Biochemist: What is the target, and where is the site?

Structural biologist: It is a flavodoxin-like domain-containing protein from Pseudomonadota. The site is a helical stretch of hydrophobic side chains and arginines, with neighbouring loops. Every structure here, and every gain, loss or tie in binding, is computed rather than measured.

Biochemist: The target sequence is MADARILVVYYSRTGTTRKVAKSLAAALHCDSEEVVETSSRSGMFGYLRSVIDARRQVPSRIVAGASDPSLYDLIVIGTPVWAWSLSSPVRAYLLANKPRLPAVAFFCTLGGAGSDQAFGQMQEVVGKRPVGCLSITARDVASEKYAPQLVTFVETLQRTLAEDRSTATSVA

The starting design, a helical minibinder, is REEYREEMLRYLRKLINARSREEFDKYLQDAEDFEEDVQKNGGFDDFDDDEDEKLFKELMKKFEQ

Predicted complex (target, then binder):
Amino acid sequence: MADARILVVYYSRTGTTRKVAKSLAAALHCDSEEVVETSSRSGMFGYLRSVIDARRQVPSRIVAGASDPSLYDLIVIGTPVWAWSLSSPVRAYLLANKPRLPAVAFFCTLGGAGSDQAFGQMQEVVGKRPVGCLSITARDVASEKYAPQLVTFVETLQRTLAEDRSTATSVA
Amino acid sequence: REEYREEMLRYLRKLINARSREEFDKYLQDAEDFEEDVQKNGGFDDFDDDEDEKLFKELMKKFEQ
Repeated sequence: MADARILVVYYSRTGTTRKVAKSLAAALHCDSEEVVETSSRSGMFGYLRSVIDARRQVPSRIVAGASDPSLYDLIVIGTPVWAWSLSSPVRAYLLANKPRLPAVAFFCTLGGAGSDQAFGQMQEVVGKRPVGCLSITARDVASEKYAPQLVTFVETLQRTLAEDRSTATSVA
Repeated sequence: REEYREEMLRYLRKLINARSREEFDKYLQDAEDFEEDVQKNGGFDDFDDDEDEKLFKELMKKFEQ
């Protein structure tokens, strides 16, 4: 019996989202892939422009990913929330891969508020409802107080994938 | 150079302390206008310094996370 093929795709500027993404990939026993912008936006102006573009819902230019999402059963997409929006690199990833995305799930990291709005934007861009959403504050990432939320999210994803496989095998 | 650095930090602090989305959007526009002015004058090297990047990350922790 083949295991569900899951890929965690994420963008992270300061490492907060990357930490959650790596924990999630470890818990799901799956690969992860970081979205990379074609141009560095290092420095204060680079960070400022990233926030401006996210607030204005402008995608950035990204390097083509190594993984083909159509080869997976589930893509888990992670983004920091900037100015109540998903990051521009993640928006670009979703736009570029929209016709090839299988089932999706979302996660985000944030400092305050805006996860619902960011998830709404992601759902709108992708054009399908996610199987689950997880938001974790940067404070909880830094203090490593997010394991229960992550476990619950993983269980939801695994249950959904198992139900799909169970339905398929029960047809006799 | 130090003047540009100080002015950018002032804009970042305003963004962090914005009390509403309207205030945030106003300060974001002001910061973008400043960025454009700096770019027209050839930019400034102080924002590429490792020490400036550390300070920027410290200030932006509340903002980006």

Briefly, what do the binder mutations Leu9 to Glu, Glu32 to Gln, Glu35 to Asp and Gln65 to Asp do to binding?

Structural biologist: They are predicted to impair it, so the starting design remains the incumbent. The variant has no reliable pose. Originally, Leu9 rests on target Met44, Glu32 pairs with target Arg49 and Arg56, and Glu35 with Arg49. Neutralizing one acid and shortening the other may weaken those salt bridges.

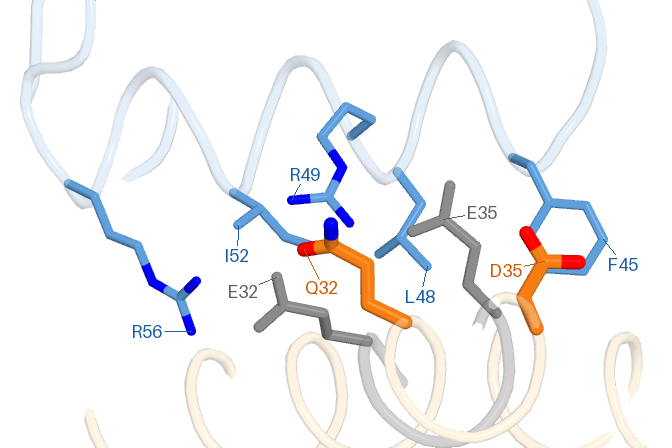
Glu32 to Gln and Glu35 to Asp overlaid near target Arg49 and Arg56, with old side chains gray, new ones orange and target residues blue. Each close-up shows one of several predicted models, with close polar atoms joined by dashes; only those that persist from model to model count as bonds in the text.

Biochemist: Are Arg21 to Gln and Glu64 to Gly bad news?

Structural biologist: No, predicted binding rises, and both are kept. Gln21 preserves the contacts with target Trp84 and Gln117 and adds a hydrogen bond to target Arg55, plausibly easier without a positive charge. Gly64 gives up packing on target Trp82.

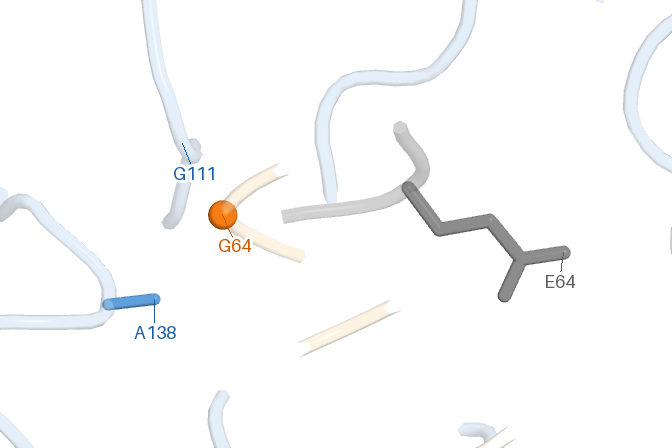
Glu64 to Gly near target Gly111 and Ala138.

Biochemist: Where does a design with Leu12 to Gln, Phe47 to Leu and Gly64 to Glu stand against the incumbent?

Structural biologist: Behind it, as modelled. Gln12 reaches target Met44, Glu64 regains target Trp82, and Leu47 still meets target Phe45, although binder Val38 loses that ring. These contacts don't clearly explain the decline.

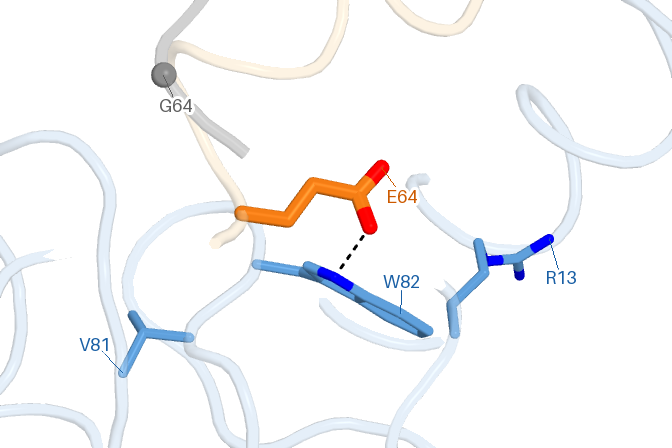
Gly64 to Glu near target Arg13, Val81 and Trp82.

Biochemist: Arg5 to Leu, Met8 to Tyr, Gln21 to Trp and Phe56 to Glu: the effect on binding?

Structural biologist: A severe predicted loss, with no dependable pose. In the incumbent, Met8 fits against target Met44, Phe45 and Leu48, and Phe56 against target Tyr47. Bulkier rings at 8 and 21 may not fit, and Glu56 puts charge beside an aromatic surface.

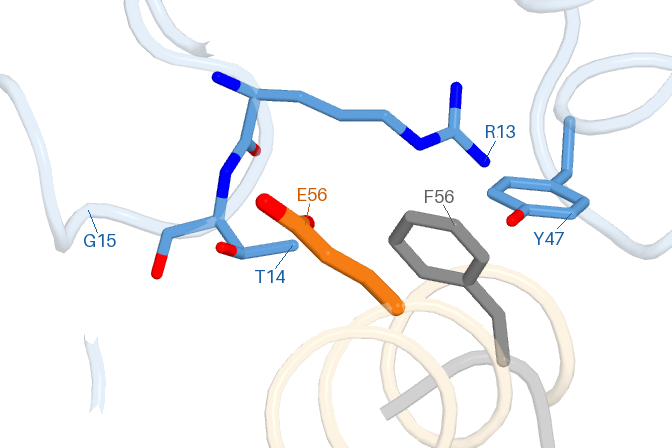
Phe56 to Glu overlaid near target Arg13 and Tyr47.

Biochemist: Do Gln21 to Tyr, Leu28 to Phe, Gln29 to Lys and Phe47 to Ile hurt?

Structural biologist: Yes, predicted binding suffers badly, and the placement is uncertain. Leu28 normally lies on target Ile52 and Arg55, where a ring may crowd. Lys29 would bring positive charge to target Arg56, which Gln29 hydrogen bonds.

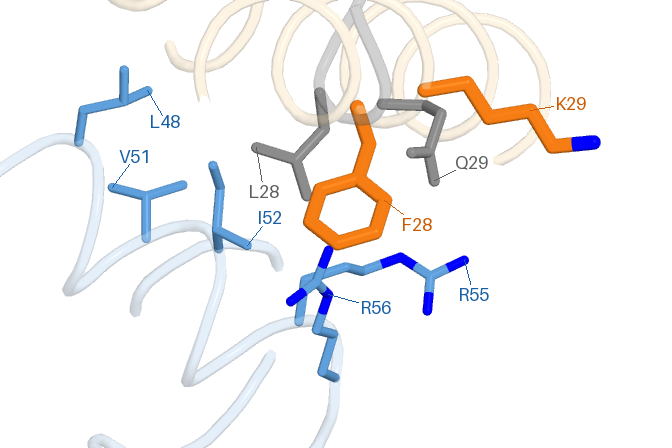
Leu28 to Phe and Gln29 to Lys near target Ile52, Arg55 and Arg56.

Biochemist: How does Arg5 to Asp, Leu12 to Ala, Asp49 to Tyr and Glu53 to Arg compare?

Structural biologist: Far behind in the predictions, again without a trustworthy pose. Arg5 leans on target Met44 in the incumbent, but the other positions make little or no contact, so the size of the drop is unexplained.

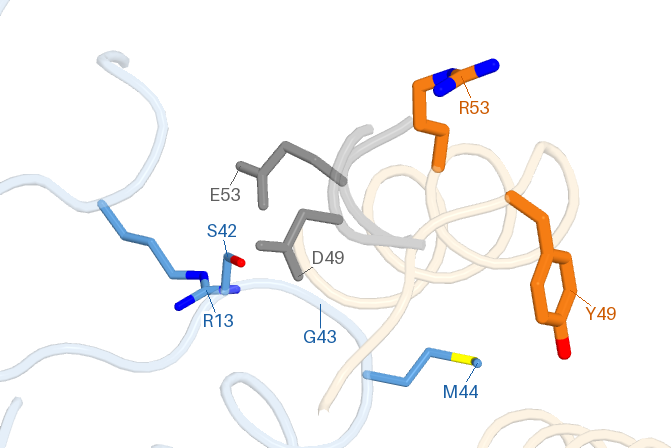
Glu53 to Arg and Asp49 to Tyr overlaid near target Ser42 and Gly43.

Biochemist: And Leu12 to Tyr, Glu35 to Met, Glu53 to Leu and Phe63 to Leu?

Structural biologist: They improve computed binding, and all carry forward. Leu12 only grazes target Leu48, whereas Tyr12 packs against it and target Met44, hydrogen bonding to the Met44 backbone. Met35 trades a salt bridge for contact with Leu48, and Leu53 meets target Tyr47. Fuller hydrophobic coverage is a likely reason.

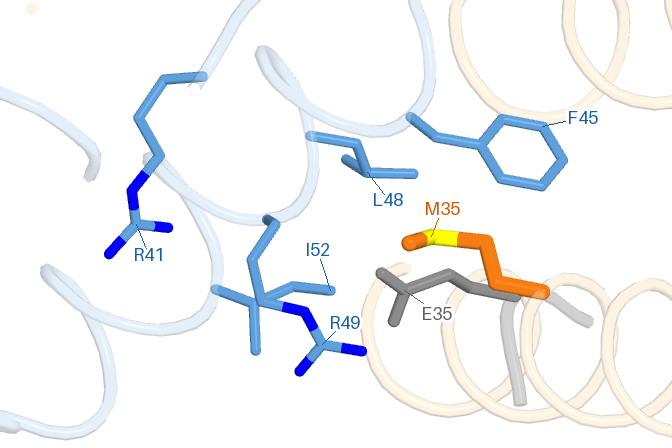
Glu35 to Met near target Phe45, Leu48 and Arg49.

Biochemist: Is there a price for Met8 to Glu with Asp52 to Glu?

Structural biologist: Yes, modelled binding falls. Glu52 gains target Met44 and Tyr47, but Glu8 loses target Leu48, and binder Tyr12 loses its hydrogen bond. Carboxylates probably sit poorly on this greasy patch, where they must shed water.

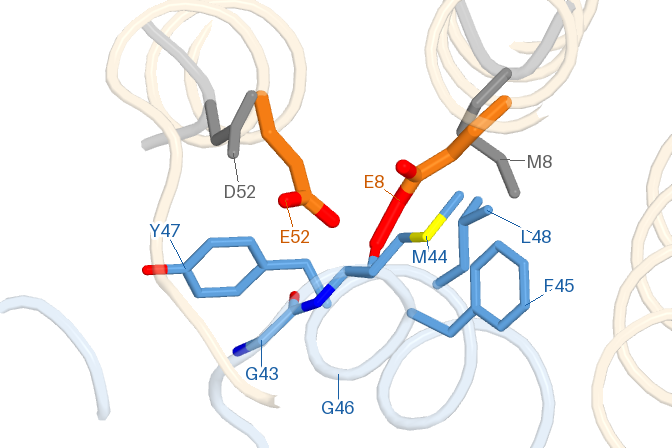
Met8 to Glu and Asp52 to Glu near target Met44, Tyr47 and Leu48.

Biochemist: Where do Gln29 to Ala, Gln39 to Glu and Asp52 to Ser leave the design?

Structural biologist: Ahead by prediction, making it the incumbent. Unlike Gln39, Glu39 engages the target, packing on Phe45 and pairing with Arg49. Ser52 touches target Met44. Together these may outweigh the hydrogen bond to target Arg56 that Ala29 gives up.

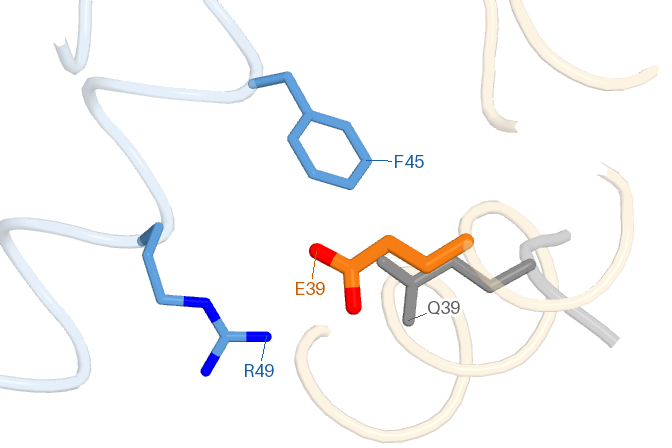
Gln39 to Glu near target Phe45 and Arg49.

Biochemist: In short, Leu28 to Tyr with Phe47 to Tyr?

Structural biologist: They lower predicted binding. Tyr28 leaves target Arg55 for Phe45, Leu48 and Arg56, and the binder shifts. Its Tyr12 and new Tyr47 largely let go of target Met44, and its Gln21 leaves target Trp84. The ring at 28 may be too large for the previous arrangement.

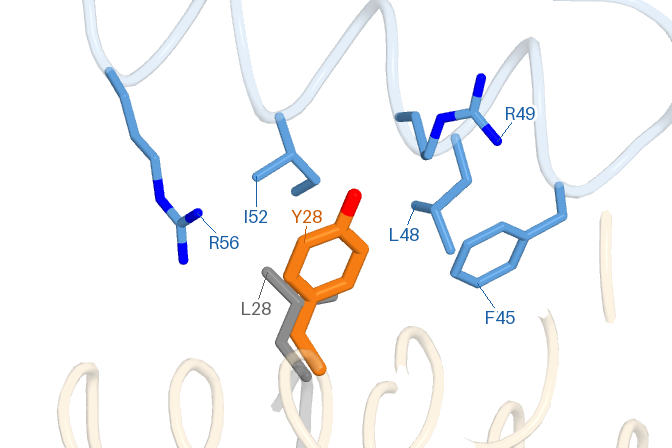
Leu28 to Tyr near target Phe45, Leu48, Ile52 and Arg56.

Biochemist: Are Tyr12 to Arg, Leu15 to Tyr, Phe24 to Met and Phe47 to Arg harmful?

Structural biologist: Yes, very, according to the model, which settles on no convincing pose. Arginines replace rings that cover target Met44, perhaps unwelcome on an already positive face. Met24 also removes the ring lying on target Ala83 and Trp84.

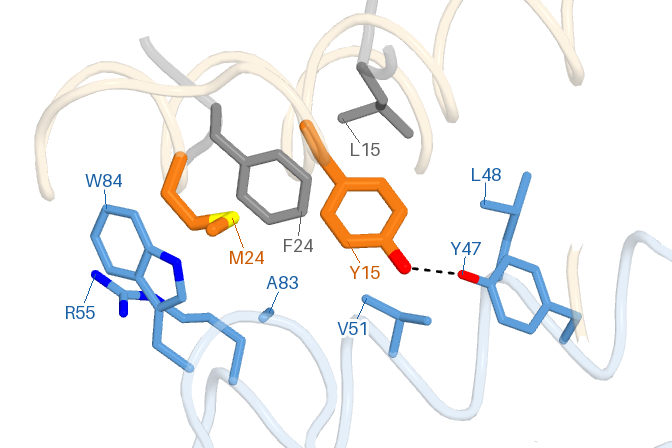
Phe24 to Met and Leu15 to Tyr near target Leu48, Ala83 and Trp84.

Biochemist: How does Leu15 to Ile, Asp25 to Leu, Leu28 to Tyr and Glu39 to Gln rank?

Structural biologist: Far below the incumbent in predicted binding. Leu25 and Gln39 forfeit salt bridges to target Arg55 and Arg49, respectively. Tyr28 again accompanies a shifted pose, with the same losses at target Met44 and Trp84, strengthening the suspicion about its bulk.

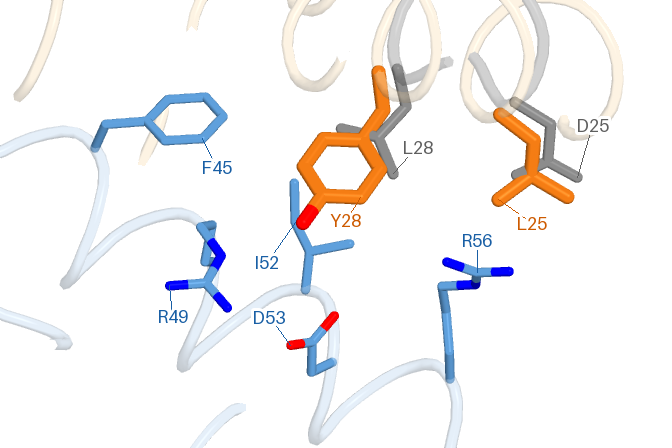
Leu28 to Tyr and Asp25 to Leu near target Arg49, Ile52 and Arg56.

Biochemist: What about Tyr12 to Leu, Gln21 to Lys and Gln65 to Asp?

Structural biologist: They sharply impair computed binding. Leu12 cannot make the tyrosine's hydrogen bond, Asp65 loosens contact with target Thr14, and Lys21 puts its charge near target Arg55, probably causing repulsion.

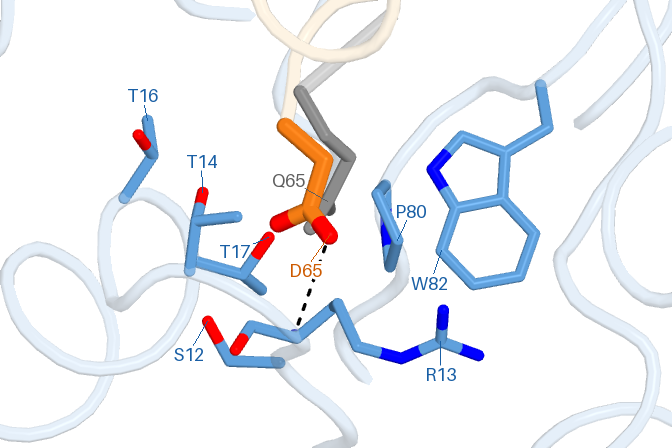
Gln65 to Asp near target Thr14, Thr16, Pro80 and Trp82.

Biochemist: Does binding suffer with Leu15 to Met, Glu36 to Asp, Phe56 to His and Met60 to Lys?

Structural biologist: No, it is predicted to rise, and these are retained. Met15 packs on target Leu48, which Leu15 only brushes, and Asp36 adds a salt bridge to target Arg49. His56 and Lys60 both stay on target Tyr47, while binder Leu63 gains target Ala83 and Trp84. Tyr12 loses its hydrogen bond, which thus seems dispensable.

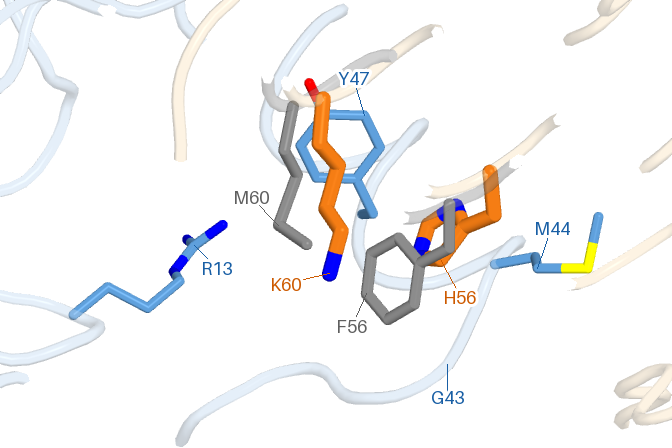
Phe56 to His and Met60 to Lys near target Met44 and Tyr47.

Biochemist: Where does Gln21 to Lys, Glu32 to Ser, Asp36 to Met and Glu39 to Met stand?

Structural biologist: Far behind, as modelled. Salt bridges to target Arg56 and Arg49 vanish with the acids, and Lys21 loses the hydrogen bonds to target Arg55 and Gln117. Poorer charge matching is the likely cause.

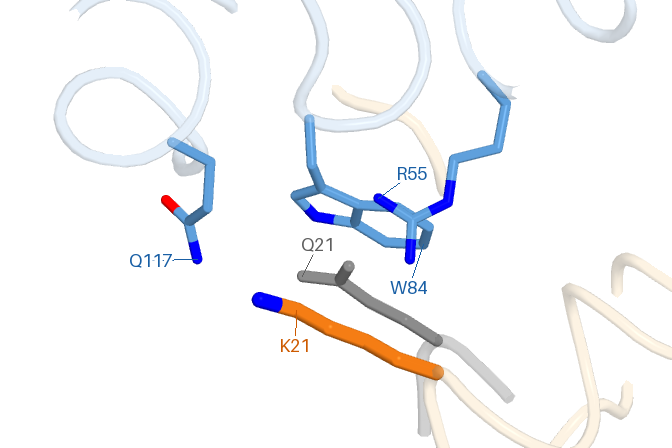
Gln21 to Lys near target Arg55, Trp84 and Gln117.

Biochemist: Briefly, Phe24 to Thr, Glu39 to Lys and Leu59 to Ser?

Structural biologist: A large predicted loss. Phe24 spans target Val51, Arg55 and Trp84, while the small Thr24 keeps only Trp84. Lys39 abandons target Phe45 and Arg49. Ser59 hydrogen bonds to target Tyr47, apparently without compensating.

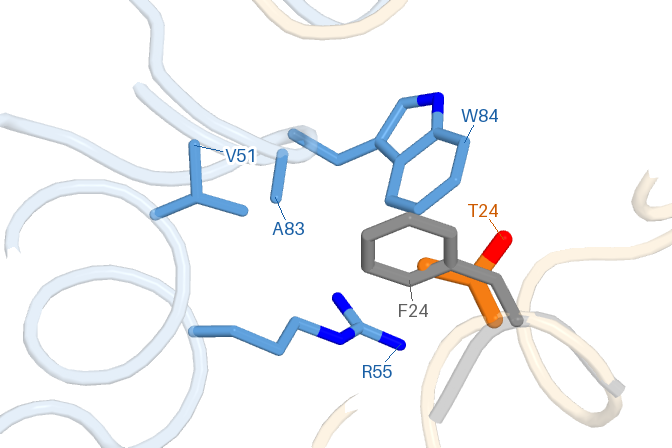
Phe24 to Thr near target Val51, Arg55 and Trp84.

Biochemist: Are Asp33 to Lys, Phe44 to Ala and Leu59 to Ile bad news?

Structural biologist: Yes, computed binding drops. Position 33 stays off the interface, Ala44 still touches target Phe45, and Ile59 stays on target Tyr47. Binder Phe24 and Leu28 lose target Val51, hinting at looser packing, but no single mutation can be blamed.

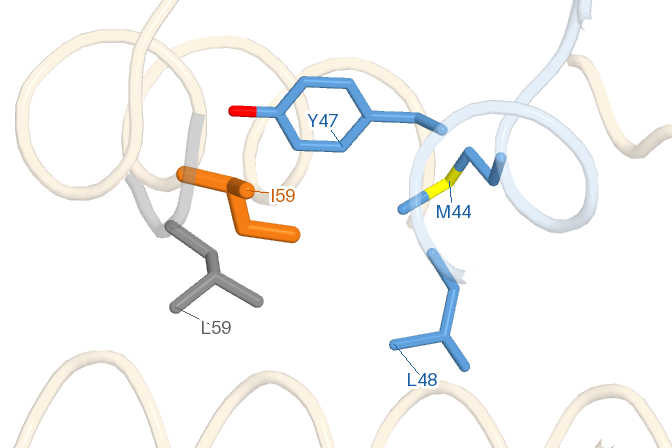
Leu59 to Ile near target Met44, Tyr47 and Leu48.

Biochemist: Which design is best overall?

Structural biologist: The one that introduces Met15, Asp36, His56 and Lys60 on top of the earlier retained mutations. It is predicted to bind far better than the start, with a confidently modelled interface.

Its sequence is REEYREEMLRYYRKMINARSQEEFDKYLADAEDFMDDVEKNGGFDDFDDDESLKLHKELKKKLGQ

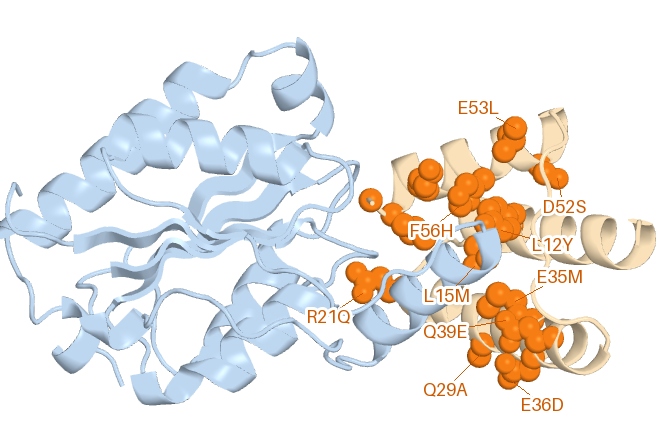
The final complex, with the target pale blue, the binder pale orange and side chains that differ from the start as orange spheres.

Biochemist: So what does this target want from a binder?

Structural biologist: The mutations come in groups, so individual roles are inferred. The predictions favor hydrophobic cover for target Met44, Phe45 and Leu48, supplied by binder Met8, Tyr12, Met15, Met35, Phe44 and Phe47. They favor Phe24 and a modestly sized Leu28 around target Val51, with His56, Leu59 and Lys60 along target Tyr47 and Leu63 by target Trp84.

They also favor acids facing the target's arginines: Asp25 for Arg55, Glu32 for Arg56, and Asp36 and Glu39 for Arg49. Position 21 fares best with neutral, hydrogen-bonding glutamine. They disfavor positive charge at 21 or 39, aromatic rings at 21 or 28, stripping away those acids, and charged replacements at 8, 12 or 47.